Q: What surface of the target does the binder cover?

A: The target is PTS glucose transporter subunit IIA from a Scrofimicrobium species. The binder, a 63-residue miniprotein, covers a patch of strands bearing histidines and hydrophobic side chains, plus neighbouring loops and helices. All structures and outcomes here are computed predictions, not measurements.

Q: The target sequence is: MSRDFILEAPVRGTVSPLAQVPDRAFADEMLGPGIALDPTDTGTVTVGAPAAGLIRTIHPHAFVLQVSPKLAALVHLGIDTYRAGADQFKMLIEPGRYVNRMEPIIEWNIDRTVESKFAPWVVVTILGFHTDEMSLTPAVEYGDRVCPGQQILQLHCDQD

The starting binder is: KLVKVRITKKQFRRIGEKPWLGEELDDEELEVLPEEVRKVIEFFPSRFGVEVDGDEVNVYVDV

In silico complex, binder last:
């Protein structure tokens, strides 16, 4: 049985290929395929869930949303931001909670991140991706500006 | 302190992916990782320097 999953933009930003992210593991898709967003908002923004699902793990700078038994979306806020002070982020959801699309997950002070010299790229990648069972189709083009909740990725799975 | 680990691309992807999915590393995956590297694997990928050599990678981890 096949299924389609729609992932939506967790923040407002400009769509960019993963290859442009200044981090080799993301850029080389070693944590799966996906896209990056270059945020266009300032101040404190609300990072929304890109789909309905289970919050499997959450840290101040990232979360994993499980959308099926074999698939999860990793949303990573900024580059090297595990080193950033926790006061830049406020986690709004406990792990193990089921969330709806665009439910607030993290409040993020992007200005503090940039002022601390961290790049604010938002990375959305698919964990558990297998090319012989799945395909990923962008719903947007590189350079497009997107709003929170706008479709950015469609994932097709041959099996649930 | 910089620790060098040499693994396959597939191992690298699985090792980084599993902590995010809440899965435990199997014996083979643990065997290739010094304990000090295992303690920082959850901060993957931003703590890893990566040098690709065909199907293998040299991973440099600042522990």
């Amino acid at each position: 049985m096949s299924r389609d999953f729609i992932l939506e933009a967790p923040v407002r930003g400009t769509v960019s290929p993963l290859a442009q992210v200044p981090d080799r593991a993301f850029a080389d898709e070693m944590l799966g395929p996906g896209i990056a967003l270059d945020p266009t908002d300032t101040g404190t923004v609300t990072v929304g869930a890109p789909a309905a699902g289970l919050i499997r793990t959450i840290h101040p700078h990232a979360f994993v949303l499980q959308v099926s038994p074999k698939l999860a979306a990793l949303v990573h806020l900024g580059i090297d931001t595990y080193r950033a002070g926790a006061d830049q982020f406020k986690m709004l959801i406990e792990p193990g909670r089921y969330v709806n699309r665009m439910e607030p997950i993290i409040e993020w002070n992007i200005d503090r991140t940039v002022e601390s010299k961290f790049a604010p790229w938002v990375v959305v990648t698919i964990l558990g991706f297998h090319t012989d069972e799945m395909s990923l189709t962008p719903a947007v083009e590189y350079g497009d500006r997107v709003c929170p909740g706008q479709q950015i990725l469609q994932l097709h799975c041959d099996q649930d | 302190k910089l620790v060098k680990v040499r693994i396959t691309k597939k191992q690298f992807r699985r090792i980084g992916e599993k902590p995010w999915l809440g899965e435990e590393l199997d014996d083979e995956e643990l065997e290739v990782l010094p304990e000090e590297v295992r303690k920082v694997i959850e901060f993957f990928p931003s703590r890893f320097g990566v040098e690709v050599d065909g199907d293998e990678v040299n991973v440099y981890v600042d522990v």

What is expected of a candidate with F12I, E17F and P45T?

A: Binder Phe12 rests on target Ala25 and Met30, and Pro45 on target Leu31. Glu17 touches target Leu127 and hydrogen-bonds to the Gly128 backbone. Binding is likely impaired relative to the start. No reliable pose emerges, though phenylalanine clearly cannot make that side-chain hydrogen bond.

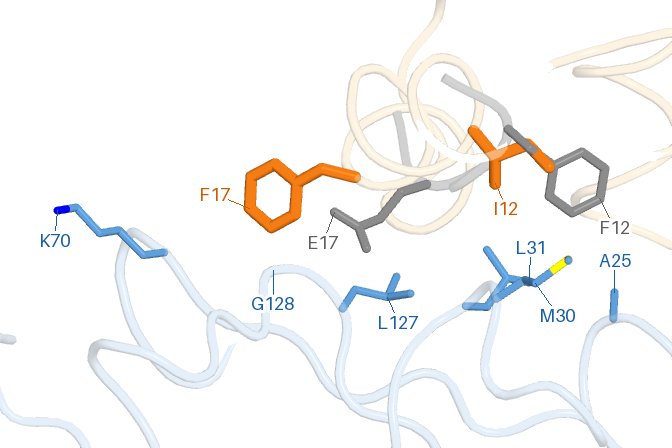
E17F and F12I on the earlier pose near target Ala25, Met30, Leu127 and Gly128, with old side chains gray, new ones orange and target residues blue. The close-ups each come from a single predicted structure, whose polar contacts are dashed; only those that persist from model to model count as bonds in the text.

Q: Is F12I with G22D and R47E a better binder?

A: Besides Phe12's packing, Gly22 grazes target Arg56 and Arg47 grazes target Tyr82. It is predicted to be poorer, with no dependable pose. Both candidates share F12I, but neither isolates it.

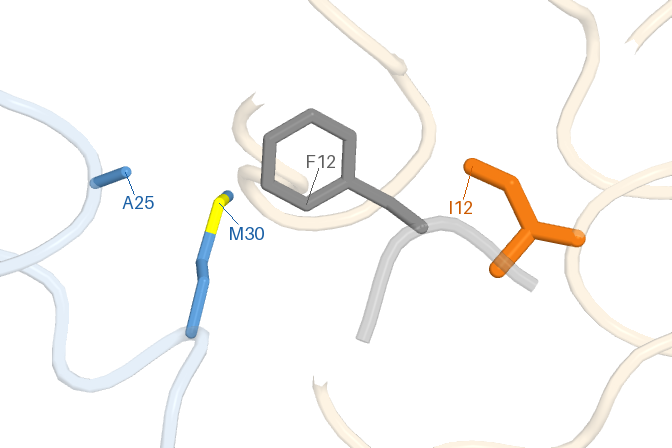
F12I on the earlier pose, beside target Ala25 and Met30.

Q: What affinity change is expected from E17D and V52S?

A: Glu17 reaches the target's Gly128 backbone, while Val52 brushes its Arg24, Asp28 and Met30. A decrease is expected. The pose is uncertain; the shorter aspartate may fall short of Gly128.

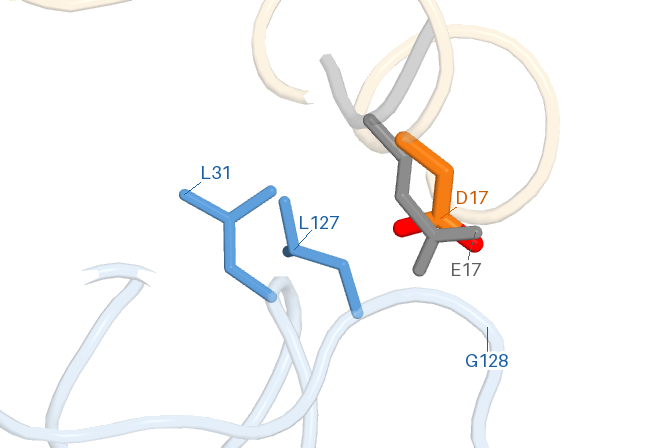
E17D on the earlier pose, near target Leu31, Leu127 and Gly128.

Q: If I introduce S46D, does binding go down?

A: Ser46, in a loop, only skims target Tyr82. Predicted binding goes up, making this the working design. Asp46 hydrogen-bonds to target His61 and His76 and packs against Tyr82, so a carboxylate seems well matched to the histidine pair. Binder Glu23 also gains a salt bridge to target Arg56, while Trp20 leaves target Leu127.

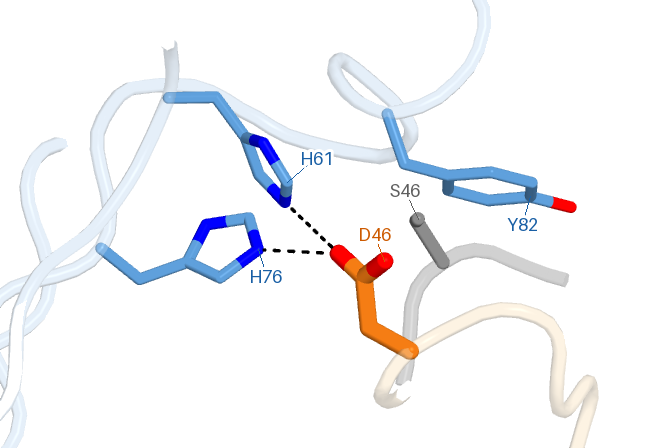
S46D with target His61, His76 and Tyr82, the old binder laid onto the new pose.

Q: How should W20F, D46S and V50K compare with the working design?

A: Trp20 lies against target Leu31, His59, Ala62, Val64, Leu74 and His76, its backbone bonded to Thr57. Asp46 holds the histidine pair, and Val50 touches target Ala25. Binding is likely impaired. No pose is trustworthy, but a smaller ring, a lost carboxylate and a charge beside Ala25 could each contribute.

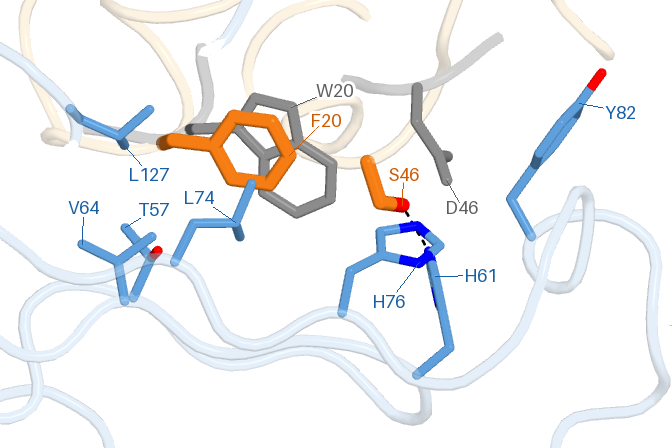
W20F and D46S among target Thr57, His61, Val64, Leu74, His76 and Tyr82.

Q: Do E17Q, L21A and F48Y make a better binder?

A: Glu17 bonds to target Gly128. Leu21 touches target Leu127 and bonds through its backbone to Arg56, while Phe48 has no steady contact. The candidate is predicted to be better, and all three carry forward. Gln17 hydrogen-bonds to the backbones of target Met30 and Gly128 and packs on Leu31 and Leu127. Ala21 keeps the backbone bond, Tyr48 grazes target Leu31, Val50 meets target Met30, and Glu23's salt bridge disappears. An amide, which both donates and accepts hydrogen bonds, plausibly suits exposed backbone, though the credit cannot be divided.

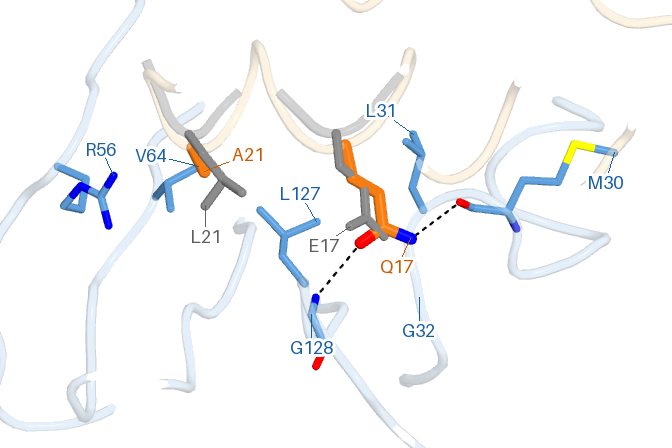
E17Q and L21A near target Met30, Leu31, Arg56, Leu127 and Gly128.

Q: What is the expected affinity change for V50I?

A: Val50, on the second strand, touches only target Met30. An increase is expected, and the substitution stays. Ile50 reaches target Arg24 and Ala25 too, so its extra carbon probably fills spare room. Binder Val52 picks up target Asp28, while Val57 loses Met30.

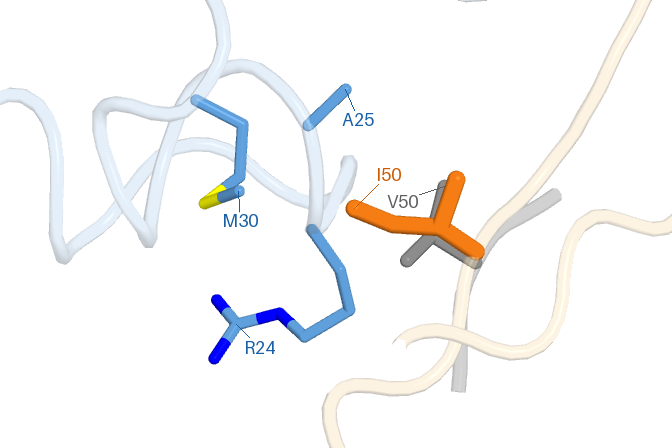
V50I beside target Arg24, Ala25 and Met30.

Q: Does binding drop with I50L and V59L?

A: Ile50 covers target Arg24, Ala25 and Met30; Val59 has no lasting contact. Modelled binding rises, and both carry forward. Leu50 keeps Arg24 and Met30, and Leu59 stays off the interface. Binder Lys9 gains a salt bridge to target Asp28, Phe12 reaches target Leu31, and Val52 shifts from Asp28 to Arg24. The binder may be settling more snugly, through either substitution.

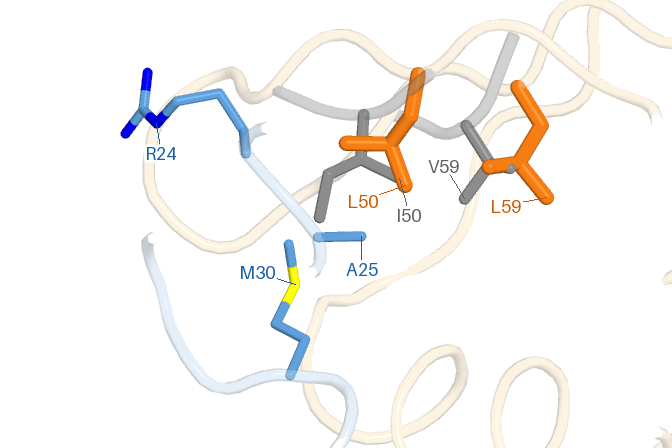
I50L and V59L, with target Arg24, Ala25 and Met30.

Q: What is the outlook for D46F, L50G and V57L?

A: Asp46 bonds to the target histidines, Leu50 packs on target Arg24 and Met30, and Val57 is back on Met30. Binding is likely much impaired, with no convincing pose. Phenylalanine cannot replace aspartate's hydrogen bonds, and glycine removes packing and may loosen the strand.

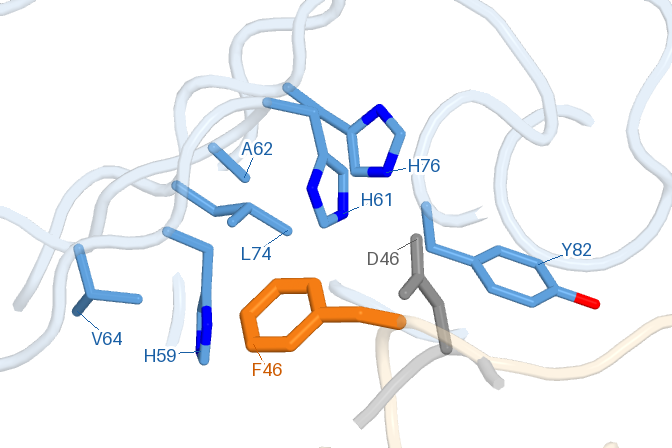
D46F near target His59, His61, His76 and Tyr82.

Q: Is the P45I version a better binder?

A: Pro45 now sits against target His59. This version is predicted to be far poorer, and its pose is unresolved. Proline's rigid ring may shape the loop that presents Asp46.

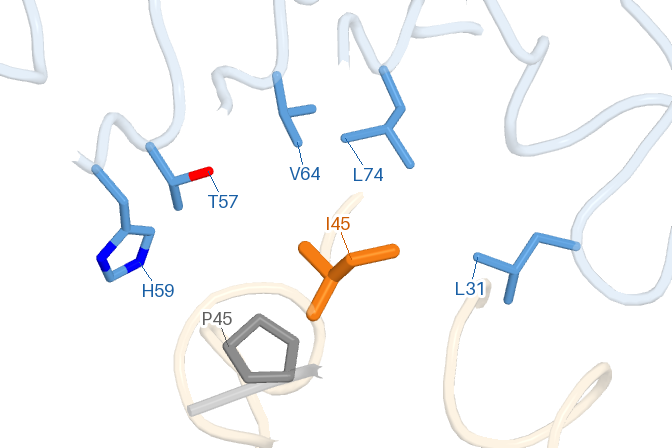
P45I near target Leu31, Thr57, His59, Val64 and Leu74.

Q: How should affinity change with K9M and Q17L?

A: Lys9 pairs with target Asp28 and touches Met30; Gln17 bonds to the target's Met30 and Gly128 backbones. A large decrease is expected. No reliable pose appears, but neither hydrophobic replacement could keep those polar interactions.

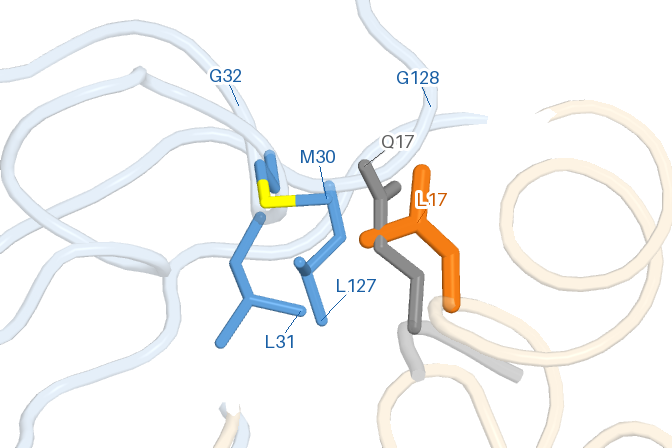
Q17L near target Met30, Leu31, Leu127 and Gly128.

Q: If I introduce K1R, V40T and G49S, does binding fall?

A: Lys1, Val40 and Gly49 all lack steady target contact. Predicted binding goes up, and this becomes the working design. The new residues have no steady contact either, so the interface does not explain the gain. Serine might suit the strand better than glycine.

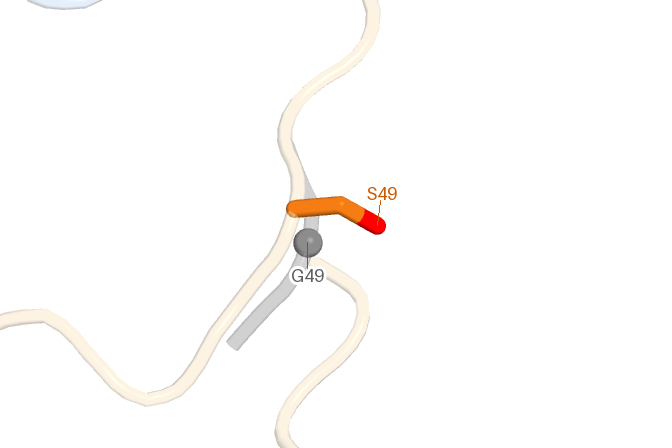
G49S, with no target residue close enough to draw.

Q: What is expected of D46E?

A: Asp46 hydrogen-bonds to target His61 and His76 and leans on Tyr82. Binding is likely severely impaired. Glu46 touches His61 and Tyr82 but makes neither hydrogen bond, and binder Pro45 loses target His59. The charge is unchanged, so length appears critical.

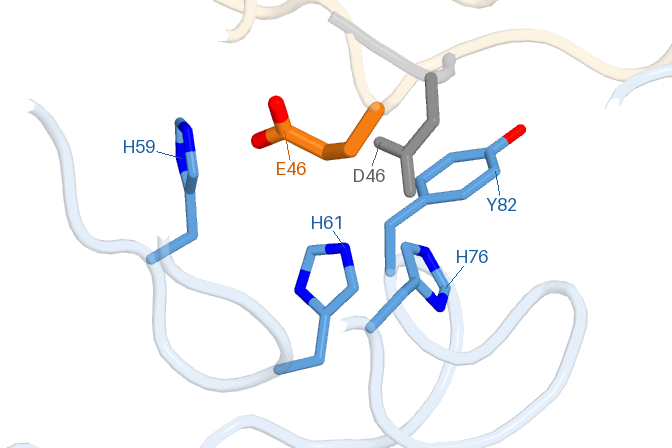
D46E near target His59, His61, His76 and Tyr82.

Q: Is a candidate with R13L, P45S and L50Y better?

A: Arg13 and Leu50 rest on target Met30, and Pro45 on target His59. It is predicted to be much poorer. Leu13 keeps Met30, and Tyr50 packs there too while hydrogen-bonding to the target's Arg24 and Ala25 backbones. Trp20 gains target Leu31, and Asp46 a backbone bond to target Tyr82. But Ser45 has no steady contact, Lys9's salt bridge breaks, and Phe12 leaves target Ala25 and Leu31. Those losses seem to outweigh the new bonds.

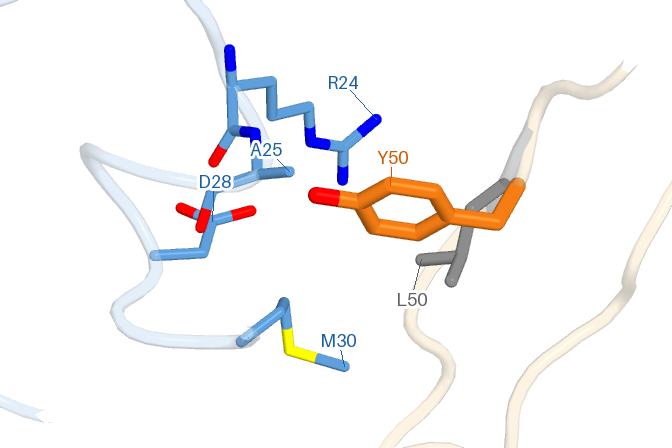
L50Y near target Arg24, Ala25, Asp28 and Met30, the old binder laid onto the new pose.

Q: What affinity change is expected for G22T and V52G?

A: Gly22 just brushes target Thr57, and Val52 packs against target Arg24. A large decrease is expected, without a credible pose. Such light contacts explain little; stiffening a loop or loosening a strand might disturb the fold.

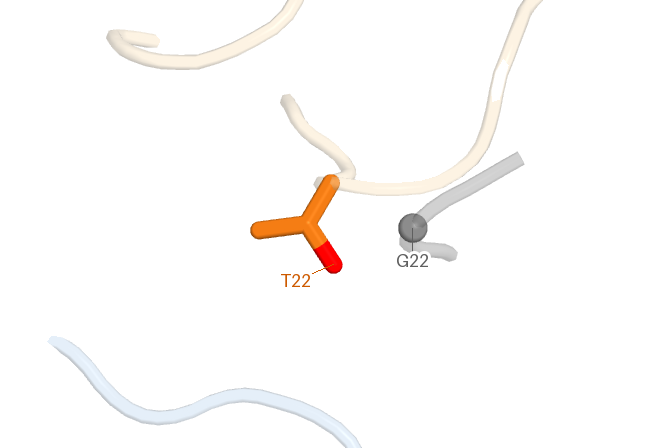
G22T on the earlier pose, with no target residue close enough to draw.

Q: Does binding go down with D46N and L50F?

A: Asp46 engages the target histidines, and Leu50 touches target Met30. Predicted binding drops sharply, and the pose is uncertain. Asparagine keeps the length but not the charge, while phenylalanine may crowd Met30; either could be responsible.

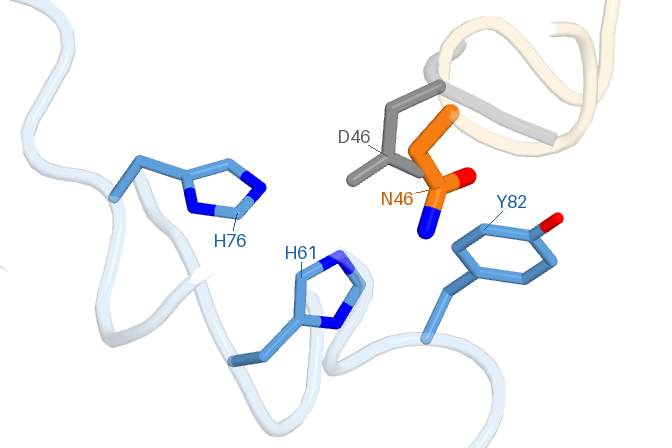
D46N beside target His61, His76 and Tyr82.

Q: Which design is best overall?

A: The one carrying K1R, E17Q, L21A, V40T, S46D, F48Y, G49S, V50L and V59L. It is predicted to bind far better than the start, with a confidently modelled interface.

Its sequence is: RLVKVRITKKQFRRIGQKPWAGEELDDEELEVLPEEVRKTIEFFPDRYSLEVDGDEVNLYVDV

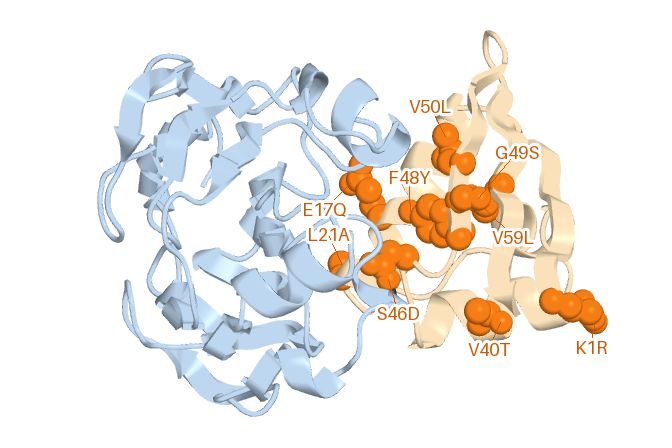
The final complex, target pale blue and binder pale orange, with side chains that differ from the start as orange spheres.

Q: What does this target want from a binder?

A: The clearest predictions favor aspartate at binder position 46, facing target His61 and His76, with proline just before it. They also favor a medium aliphatic side chain at 50, against target Met30.

The binder's first helix carries much of the rest: Trp20 on the target's strands, Gln17 bridging its loop backbones, Phe12 and Arg13 over Met30, and Lys9 paired with Asp28. Val52 and Val57 add packing on target Arg24 and Met30. These preferences are less certain, since none is tested alone.

The predictions argue against lengthening Asp46 or replacing Pro45. More tentatively, they disfavor hydrophobic residues at 9 and 17, a smaller ring at 20, aromatics or lysine at 50, and glycine at 50 or 52.